The target was a type III secretion protein from Enterobacterales.

Target sequence: MKLPDSLAALESVHVVKMRSDRLILDVAEQRAWCSCFPQGVCIAMDTGLTVSDVDWLQRVCLWFASVPTCVNDSLLVESERLFLLRLNRTTFSTQEWEASLSKQQDIADWLIRFGEKSGLLLHPHSGA

Starting nanobody, numbered sequentially along the chain: QVQLVESGGGLAQAGGSLRLSCAASGRTENIYIMAWFRQPPGKEREFVAAGNVRRGTTYYADSVKGRFTISRDNAKNTVYLQMNSLKPEDTAVYYCAALVGFGVYDEGEYDYWGQGTQVTVSS

Predicted structure:
Amino acid sequence: MKLPDSLAALESVHVVKMRSDRLILDVAEQRAWCSCFPQGVCIAMDTGLTVSDVDWLQRVCLWFASVPTCVNDSLLVESERLFLLRLNRTTFSTQEWEASLSKQQDIADWLIRFGEKSGLLLHPHSGA
Amino acid sequence: QVQLVESGGGLAQAGGSLRLSCAASGRTENIYIMAWFRQPPGKEREFVAAGNVRRGTTYYADSVKGRFTISRDNAKNTVYLQMNSLKPEDTAVYYCAALVGFGVYDEGEYDYWGQGTQVTVSS
């Protein structure tokens, strides 16, 4: 699998490892994975949040649904980890990629801060 | 590409403490998670603890929560496992491991492994 040239051209984007159906990337300081489909390019940013509490997850989902700028984004729980997914067009220019990744990173930062305020870090650090 | 070297193992009495170290060398910039696994005598290797090297998030097996603490010295590329209130069931070979991906609890996902260090806890 290969990144679109316009995405690979970004100084902030680095391929860390190639898997069969995914690339592991860094987007600036953000670890992510990338999957390419005929319909588009999915970028999944790791929030670092562990999902162990259904009540917390429900609050996060309600918050996320209330944010108007998240229409192209979705949440994924994979192996109890929370990712922020965004589907992008394969035809994005380098400028469009930069804008899309910057917005996704901003949303991920907001999500992490919300999760911290809701006590999610206490669960990973408490040893419970 | 990455070498992991454990140290600090040895003999302890029940209720005692030990501190394990894992020094990473080589191409360490791509490591995302550093972890400890252990293999008790006659049993399969099991997850103990992990730390995200970028975010500081920590993960613990239920059996060690509250007793073990993982920490990191970024300047030395070294991860520590502080083991307090040791029990005989903590006796195992302890392995350091490093992960570039996301499967923190899944031993099969880890990319690099140390040689292991023996910890023996006597009554």

Every structure and binding outcome here was predicted by computation, not measured.

## Trial 1: N30D+T57F+D111E

Predicted binding after N30D+T57F+D111E remained comparable, so the starting nanobody stayed the working design. In CDR2, Phe57 lay against the target's Gly48, Leu49, Ile112 and Glu116, where threonine had only grazed Gly48. Asp30 and Glu111 preserved their predecessors' contacts. The binder's Arg55, however, let go of the target's Asp46 and Thr47, perhaps offsetting the gain.

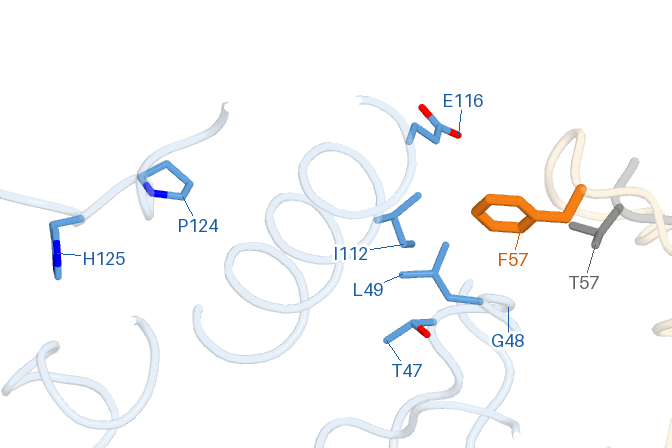
T57F near the target's Gly48, Leu49 and Ile112, with the old side chain gray, the new one orange and target residues blue. These views use one predicted model apiece and draw its polar contacts as dashes; the text follows the consensus of the predictions, so the two can differ.

## Trial 2: N30F+E109K

On a quick computational pass, N30F+E109K seemed to hurt binding badly. No reliable bound structure emerged. In CDR1, Asn30 had rested on the target's Val16, and in CDR3, Glu109 had formed a salt bridge with the target's Arg19. Added bulk or reversed charge could have been responsible.

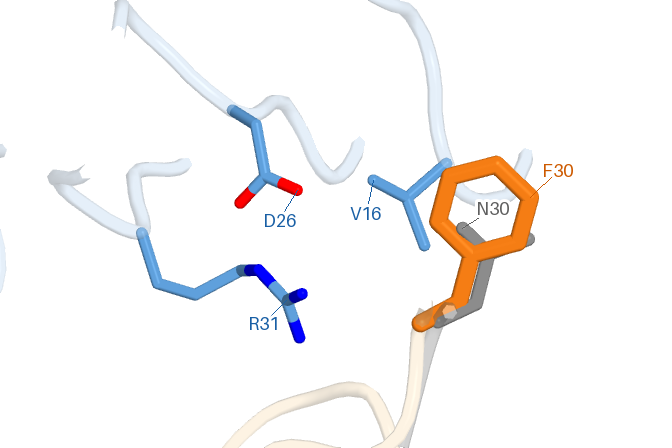
N30F beside the target's Val16, Asp26 and Arg31.

## Trial 3: G56E+Y59L+F102R

The G56E+Y59L+F102R mutant had sharply diminished predicted binding. The model could not place it with confidence. The binder's Phe102 had nestled among the target's Arg31, Ala32, Trp33, Asp46 and Phe83, a partly aromatic site that plausibly disfavored another positive charge. Leu59 also lacked the hydroxyl for a hydrogen bond to the target's Arg81, so the cause remained open.

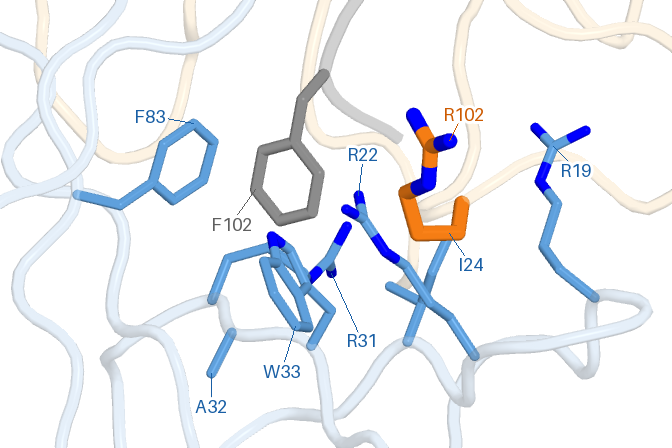
F102R, overlaid on the earlier pose, near the target's Arg31, Trp33 and Phe83.

## Trial 4: T57F+L99D+D111E

T57F+L99D+D111E gave a better predicted binder, which became the working design. In CDR3, Asp99 formed a salt bridge with the target's Arg19, where leucine had made no lasting contact. The longer Glu111 reached the target's Arg19 as well as Lys17, while Phe57 rested on its Gly48. The comparison with trial 1 suggested that extra acid at this basic patch helped, though position 30 differed too.

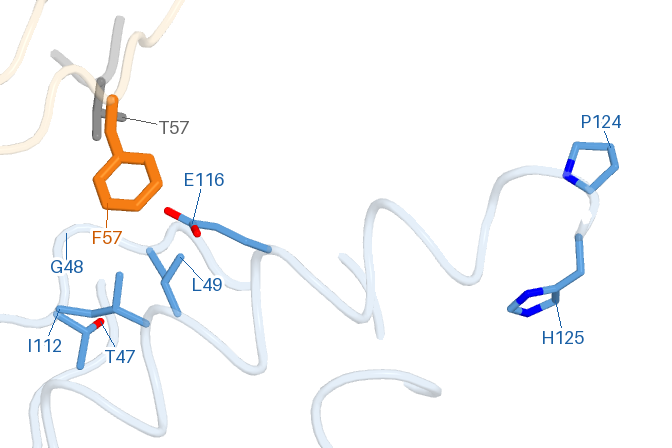
T57F among the target's Thr47, Gly48 and Leu49.

## Trial 5: D99K+V100T

Modelled binding after D99K+V100T deteriorated severely. No dependable complex was found. Lysine replaced the binder's acidic partner for the target's Arg19 with a like charge, and threonine added polarity where Val100 had touched the target's Val16. Either could have cost the interface.

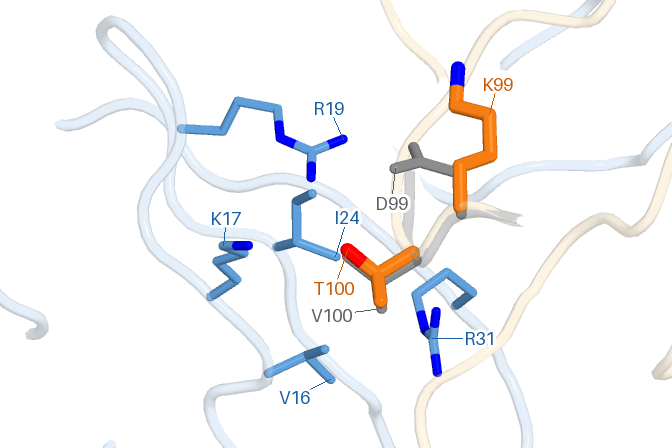
D99K and V100T, overlaid on the earlier pose, near the target's Val16, Lys17 and Arg19.

## Trial 6: N30F+F57I+E111D

At first look, N30F+F57I+E111D seemed very damaging to predicted binding. Yet the binder's Phe30 still touched the target's Val16, Ile57 still met its Gly48, and Asp111 kept both salt bridges. The contacts did not explain the drop, although N30F had now appeared in two large losses.

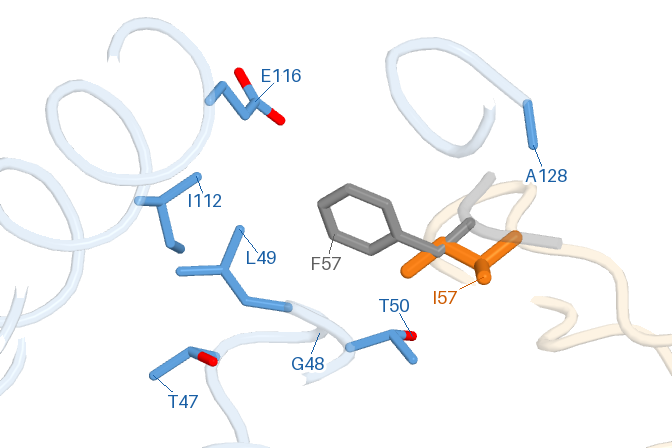
F57I near the target's Gly48, Leu49 and Ile112.

## Trial 7: V104Y+Y105F+E111Q

In the V104Y+Y105F+E111Q mutant, expected binding was greatly diminished. The binder's Tyr104 leaned on the target's Arg81 as valine had, and position 105 stayed peripheral. Neutral Gln111 lost the salt bridges to the target's Lys17 and Arg19. That was the likeliest cause, even though the binder's Glu109 picked up Arg19.

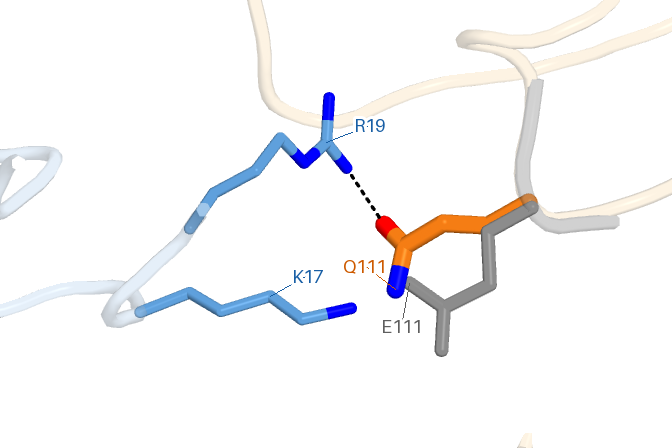
E111Q facing the target's Lys17 and Arg19.

## Trial 8: F102L+V104I+Y105K

F102L+V104I+Y105K made a much worse binder in the model. Leu102 still reached the target's Trp33 and Phe83 but lost Arg31, Ala32 and Asp46, suggesting that the site needed a broad ring to fill it. The binder's Ile104 stayed on the target's Arg81, and a new salt bridge from Lys105 to the target's Glu80 did not compensate.

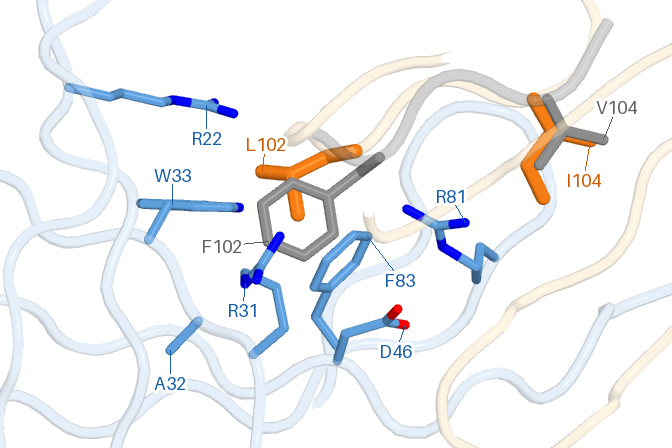
F102L and V104I near the target's Trp33, Arg81 and Phe83.

## Trial 9: F57Y+Y105Q

Computed binding after F57Y+Y105Q remained comparable, and neither substitution was kept. The binder's Tyr57 sat on the target's Gly48 just as phenylalanine had. Gln105 turned a glancing contact with the target's Glu80 into a hydrogen bond, without evident benefit.

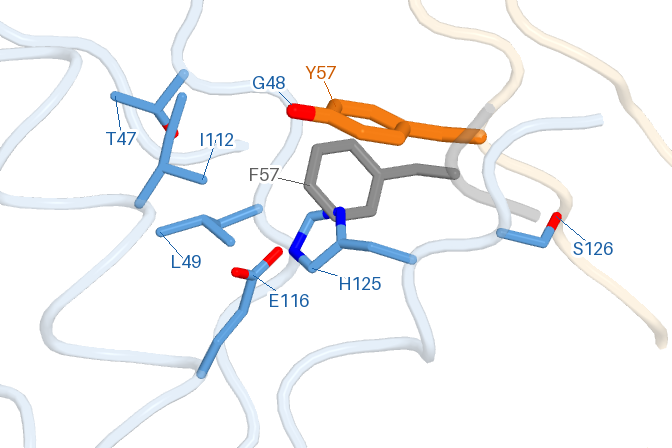
F57Y beside the target's Gly48, Leu49 and Ile112.

## Trial 10: V53R+R54F

A quick look at V53R+R54F suggested that it helped predicted binding, and both substitutions entered the working design. In CDR2, Arg53 took over the salt bridge to the target's Asp26 from Arg54, along with its proximity to the like-charged Arg31. Phe54 settled against the target's Gln30, Thr47 and Ile112. The pair apparently added nonpolar contact while preserving the charge pairing.

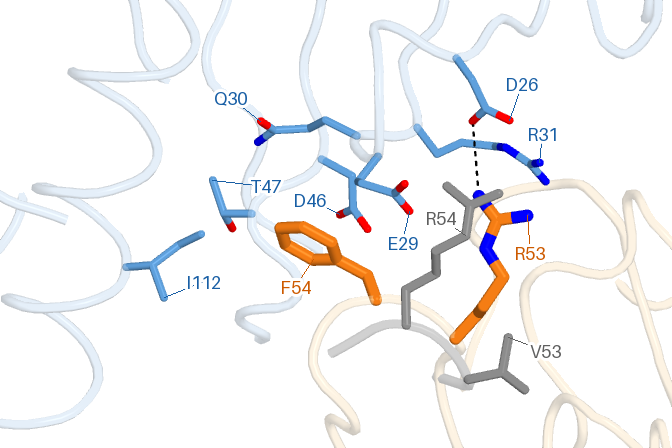
V53R and R54F near the target's Asp26, Gln30, Thr47 and Ile112.

## Trial 11: N30T+Y32N+Y105R

The N30T+Y32N+Y105R mutant preserved predicted binding but was not adopted. Thr30 kept the contacts of asparagine, including a backbone hydrogen bond to the target's Arg31. The shorter Asn32 lost the target's Asp46, and the binder's Arg53 lost its salt bridge. Arg105 gained one with the target's Glu80, so the changes may have balanced.

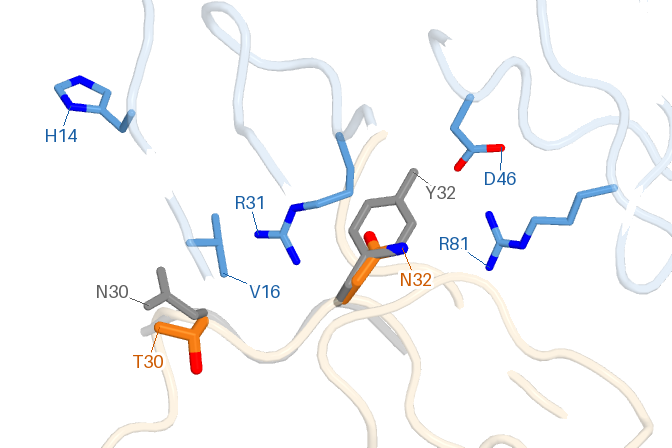
N30T and Y32N near the target's Val16, Arg31 and Asp46.

## Trial 12: Y32L+Y59T

Y32L+Y59T produced a far worse predicted binder. Its placement was uncertain. The binder's Tyr32 had hydrogen-bonded to the target's Asp46, and Tyr59 to the backbone of its Gly48. Since asparagine had been tolerated at 32, suspicion fell on shortening residue 59 or making residue 32 purely nonpolar.

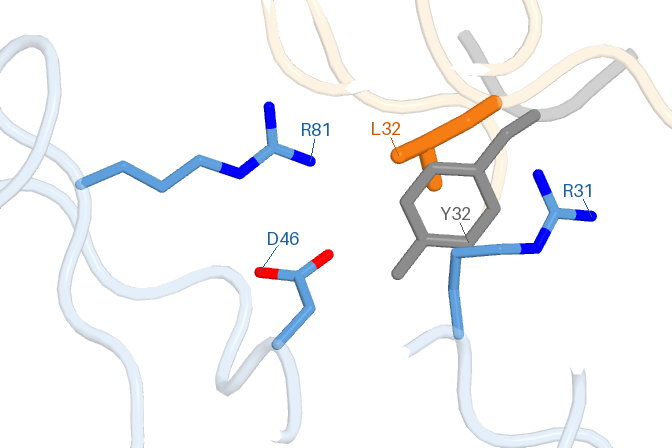
Y32L near the target's Arg31, Asp46 and Arg81.

## Trial 13: N52I+E109K

Predicted binding after N52I+E109K improved, making this the working design. Ile52, like asparagine, only brushed the target's Asp46, Gly48 and Arg81, while Lys109 gave up a hydrogen bond to the target's Ser79. The gain may have been indirect, as the binder's Tyr59 now packed against and hydrogen-bonded to Arg81. Unlike in trial 2, the charge reversal came with Asp99 and Glu111 already covering the target's Arg19.

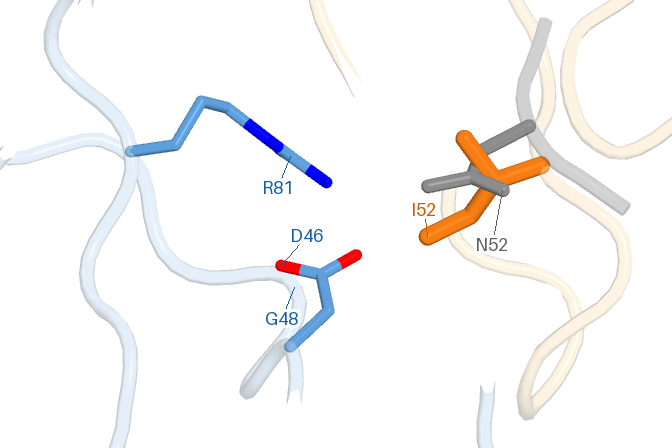
N52I near the target's Asp46, Gly48 and Arg81.

## Trial 14: F54R+E111D

On a first pass, F54R+E111D seemed to hurt modelled binding. Asp111 kept both salt bridges. The binder's Arg54 bonded to the target's Gln30 and Asp109 but gave up the ring's packing on Thr47 and Ile112. Its neighbor Arg55 lost the target's Asp109 and Ile112, suggesting that the two arginines competed for one acid.

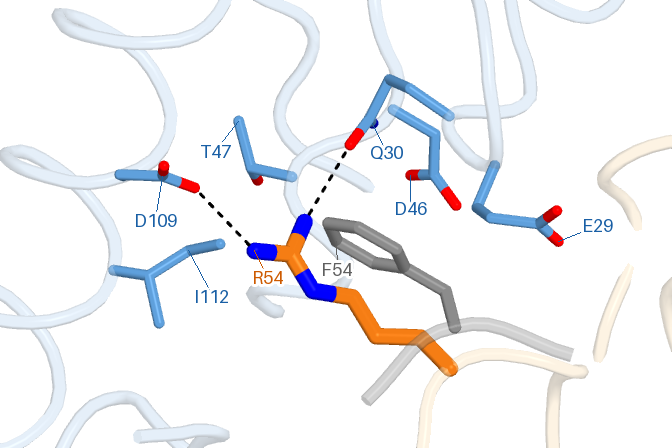
F54R near the target's Gln30, Asp109 and Ile112.

## Trial 15: F54R+F57R

The F54R+F57R mutant showed heavily diminished predicted binding. The binder's Arg54 and Arg57 formed salt bridges with the target's Asp109 and Glu116, respectively, but neither covered its Ile112 as both rings had. Exposed salt bridges must compete with water, and these were probably a poor trade for burying a hydrophobic side chain.

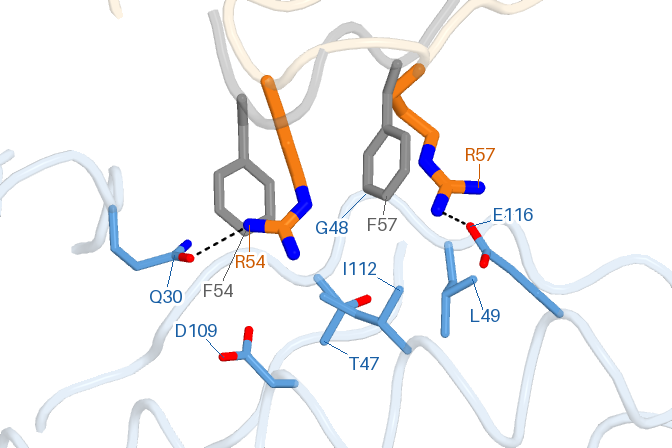
F54R and F57R around the target's Asp109, Ile112 and Glu116.

## Trial 16: R55L+T58Y+Y105S

R55L+T58Y+Y105S yielded a much worse computed binder. No convincing bound arrangement was found. The binder's Arg55 had paired with the target's Asp109 and lain on Ile112, Tyr105 had hydrogen-bonded to the target's Thr50, and Thr58 had had no regular partner. The loss could not be assigned to one substitution.

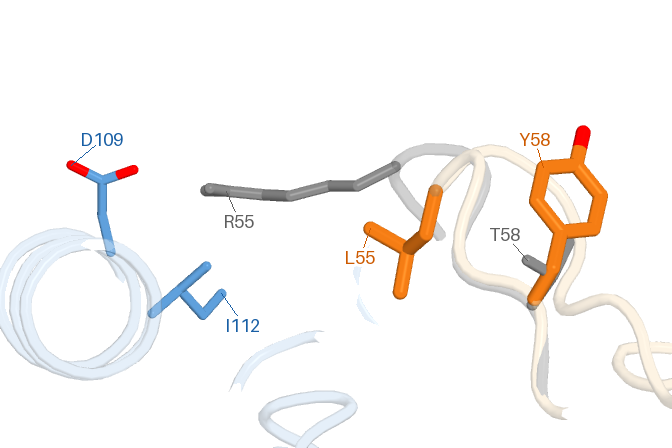
R55L and T58Y, overlaid on the earlier pose, with the target's Asp109 and Ile112.

## Trial 17: F54R+R55L

Expected binding after F54R+R55L deteriorated. The binder's Arg54 supplied the salt bridge to the target's Asp109, but Leu55 found no stable contact, and neither covered the target's Ile112. All three variants that restored Arg54 had fallen behind, consistent with a preference for the ring.

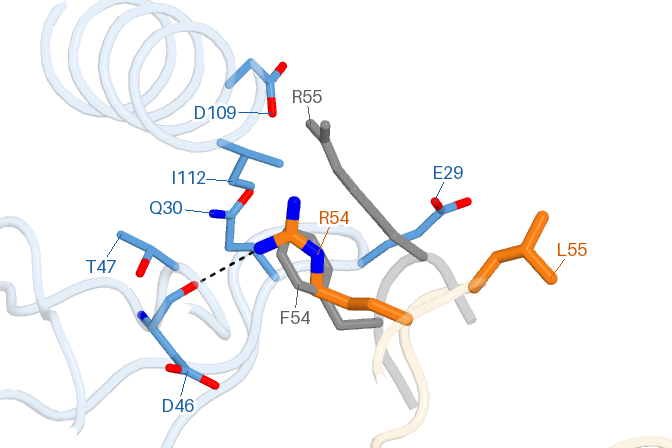
F54R and R55L near the target's Thr47, Asp109 and Ile112.

## What the predictions favored

The best design came from trial 13 and carried N52I+V53R+R54F+T57F+L99D+E109K+D111E. It had a confidently modelled interface and far better predicted binding than the start.

Final sequence: QVQLVESGGGLAQAGGSLRLSCAASGRTENIYIMAWFRQPPGKEREFVAAGIRFRGFTYYADSVKGRFTISRDNAKNTVYLQMNSLKPEDTAVYYCAADVGFGVYDEGKYEYWGQGTQVTVSS

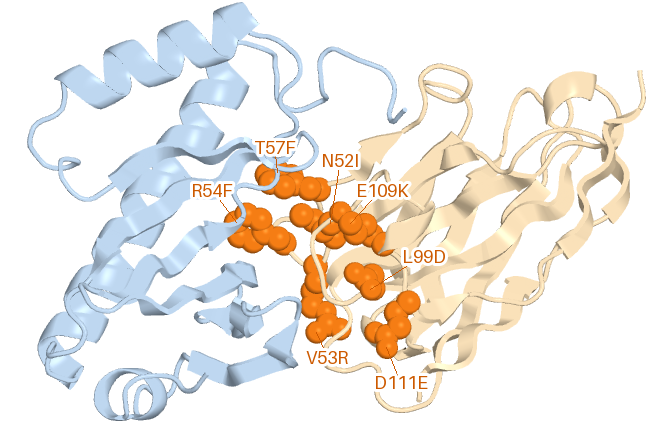
The final complex, with the target pale blue, the binder pale orange and side chains changed from the start as orange spheres.

In CDR3, the predictions favored acids at 99 and 111 facing the target's Lys17 and Arg19, a small nonpolar Val100 on its Val16, and Phe102 filling the site beside its Trp33 and Phe83. In CDR2, they favored aromatic rings at 54 and 57 over the target's Thr47, Gly48 and Ile112, Arg55 paired with its Asp109, and Tyr59 reaching its Gly48 and Arg81. Binder positions 30 and 105 accepted several polar side chains, and position 32 took tyrosine or asparagine.

Because substitutions always came in groups, the warnings were inferences. The predictions argued against phenylalanine at binder position 30, removing the negative charge at 99 or 111, replacing Phe102 or Tyr59, and trading the CDR2 rings for arginines, even when new salt bridges formed.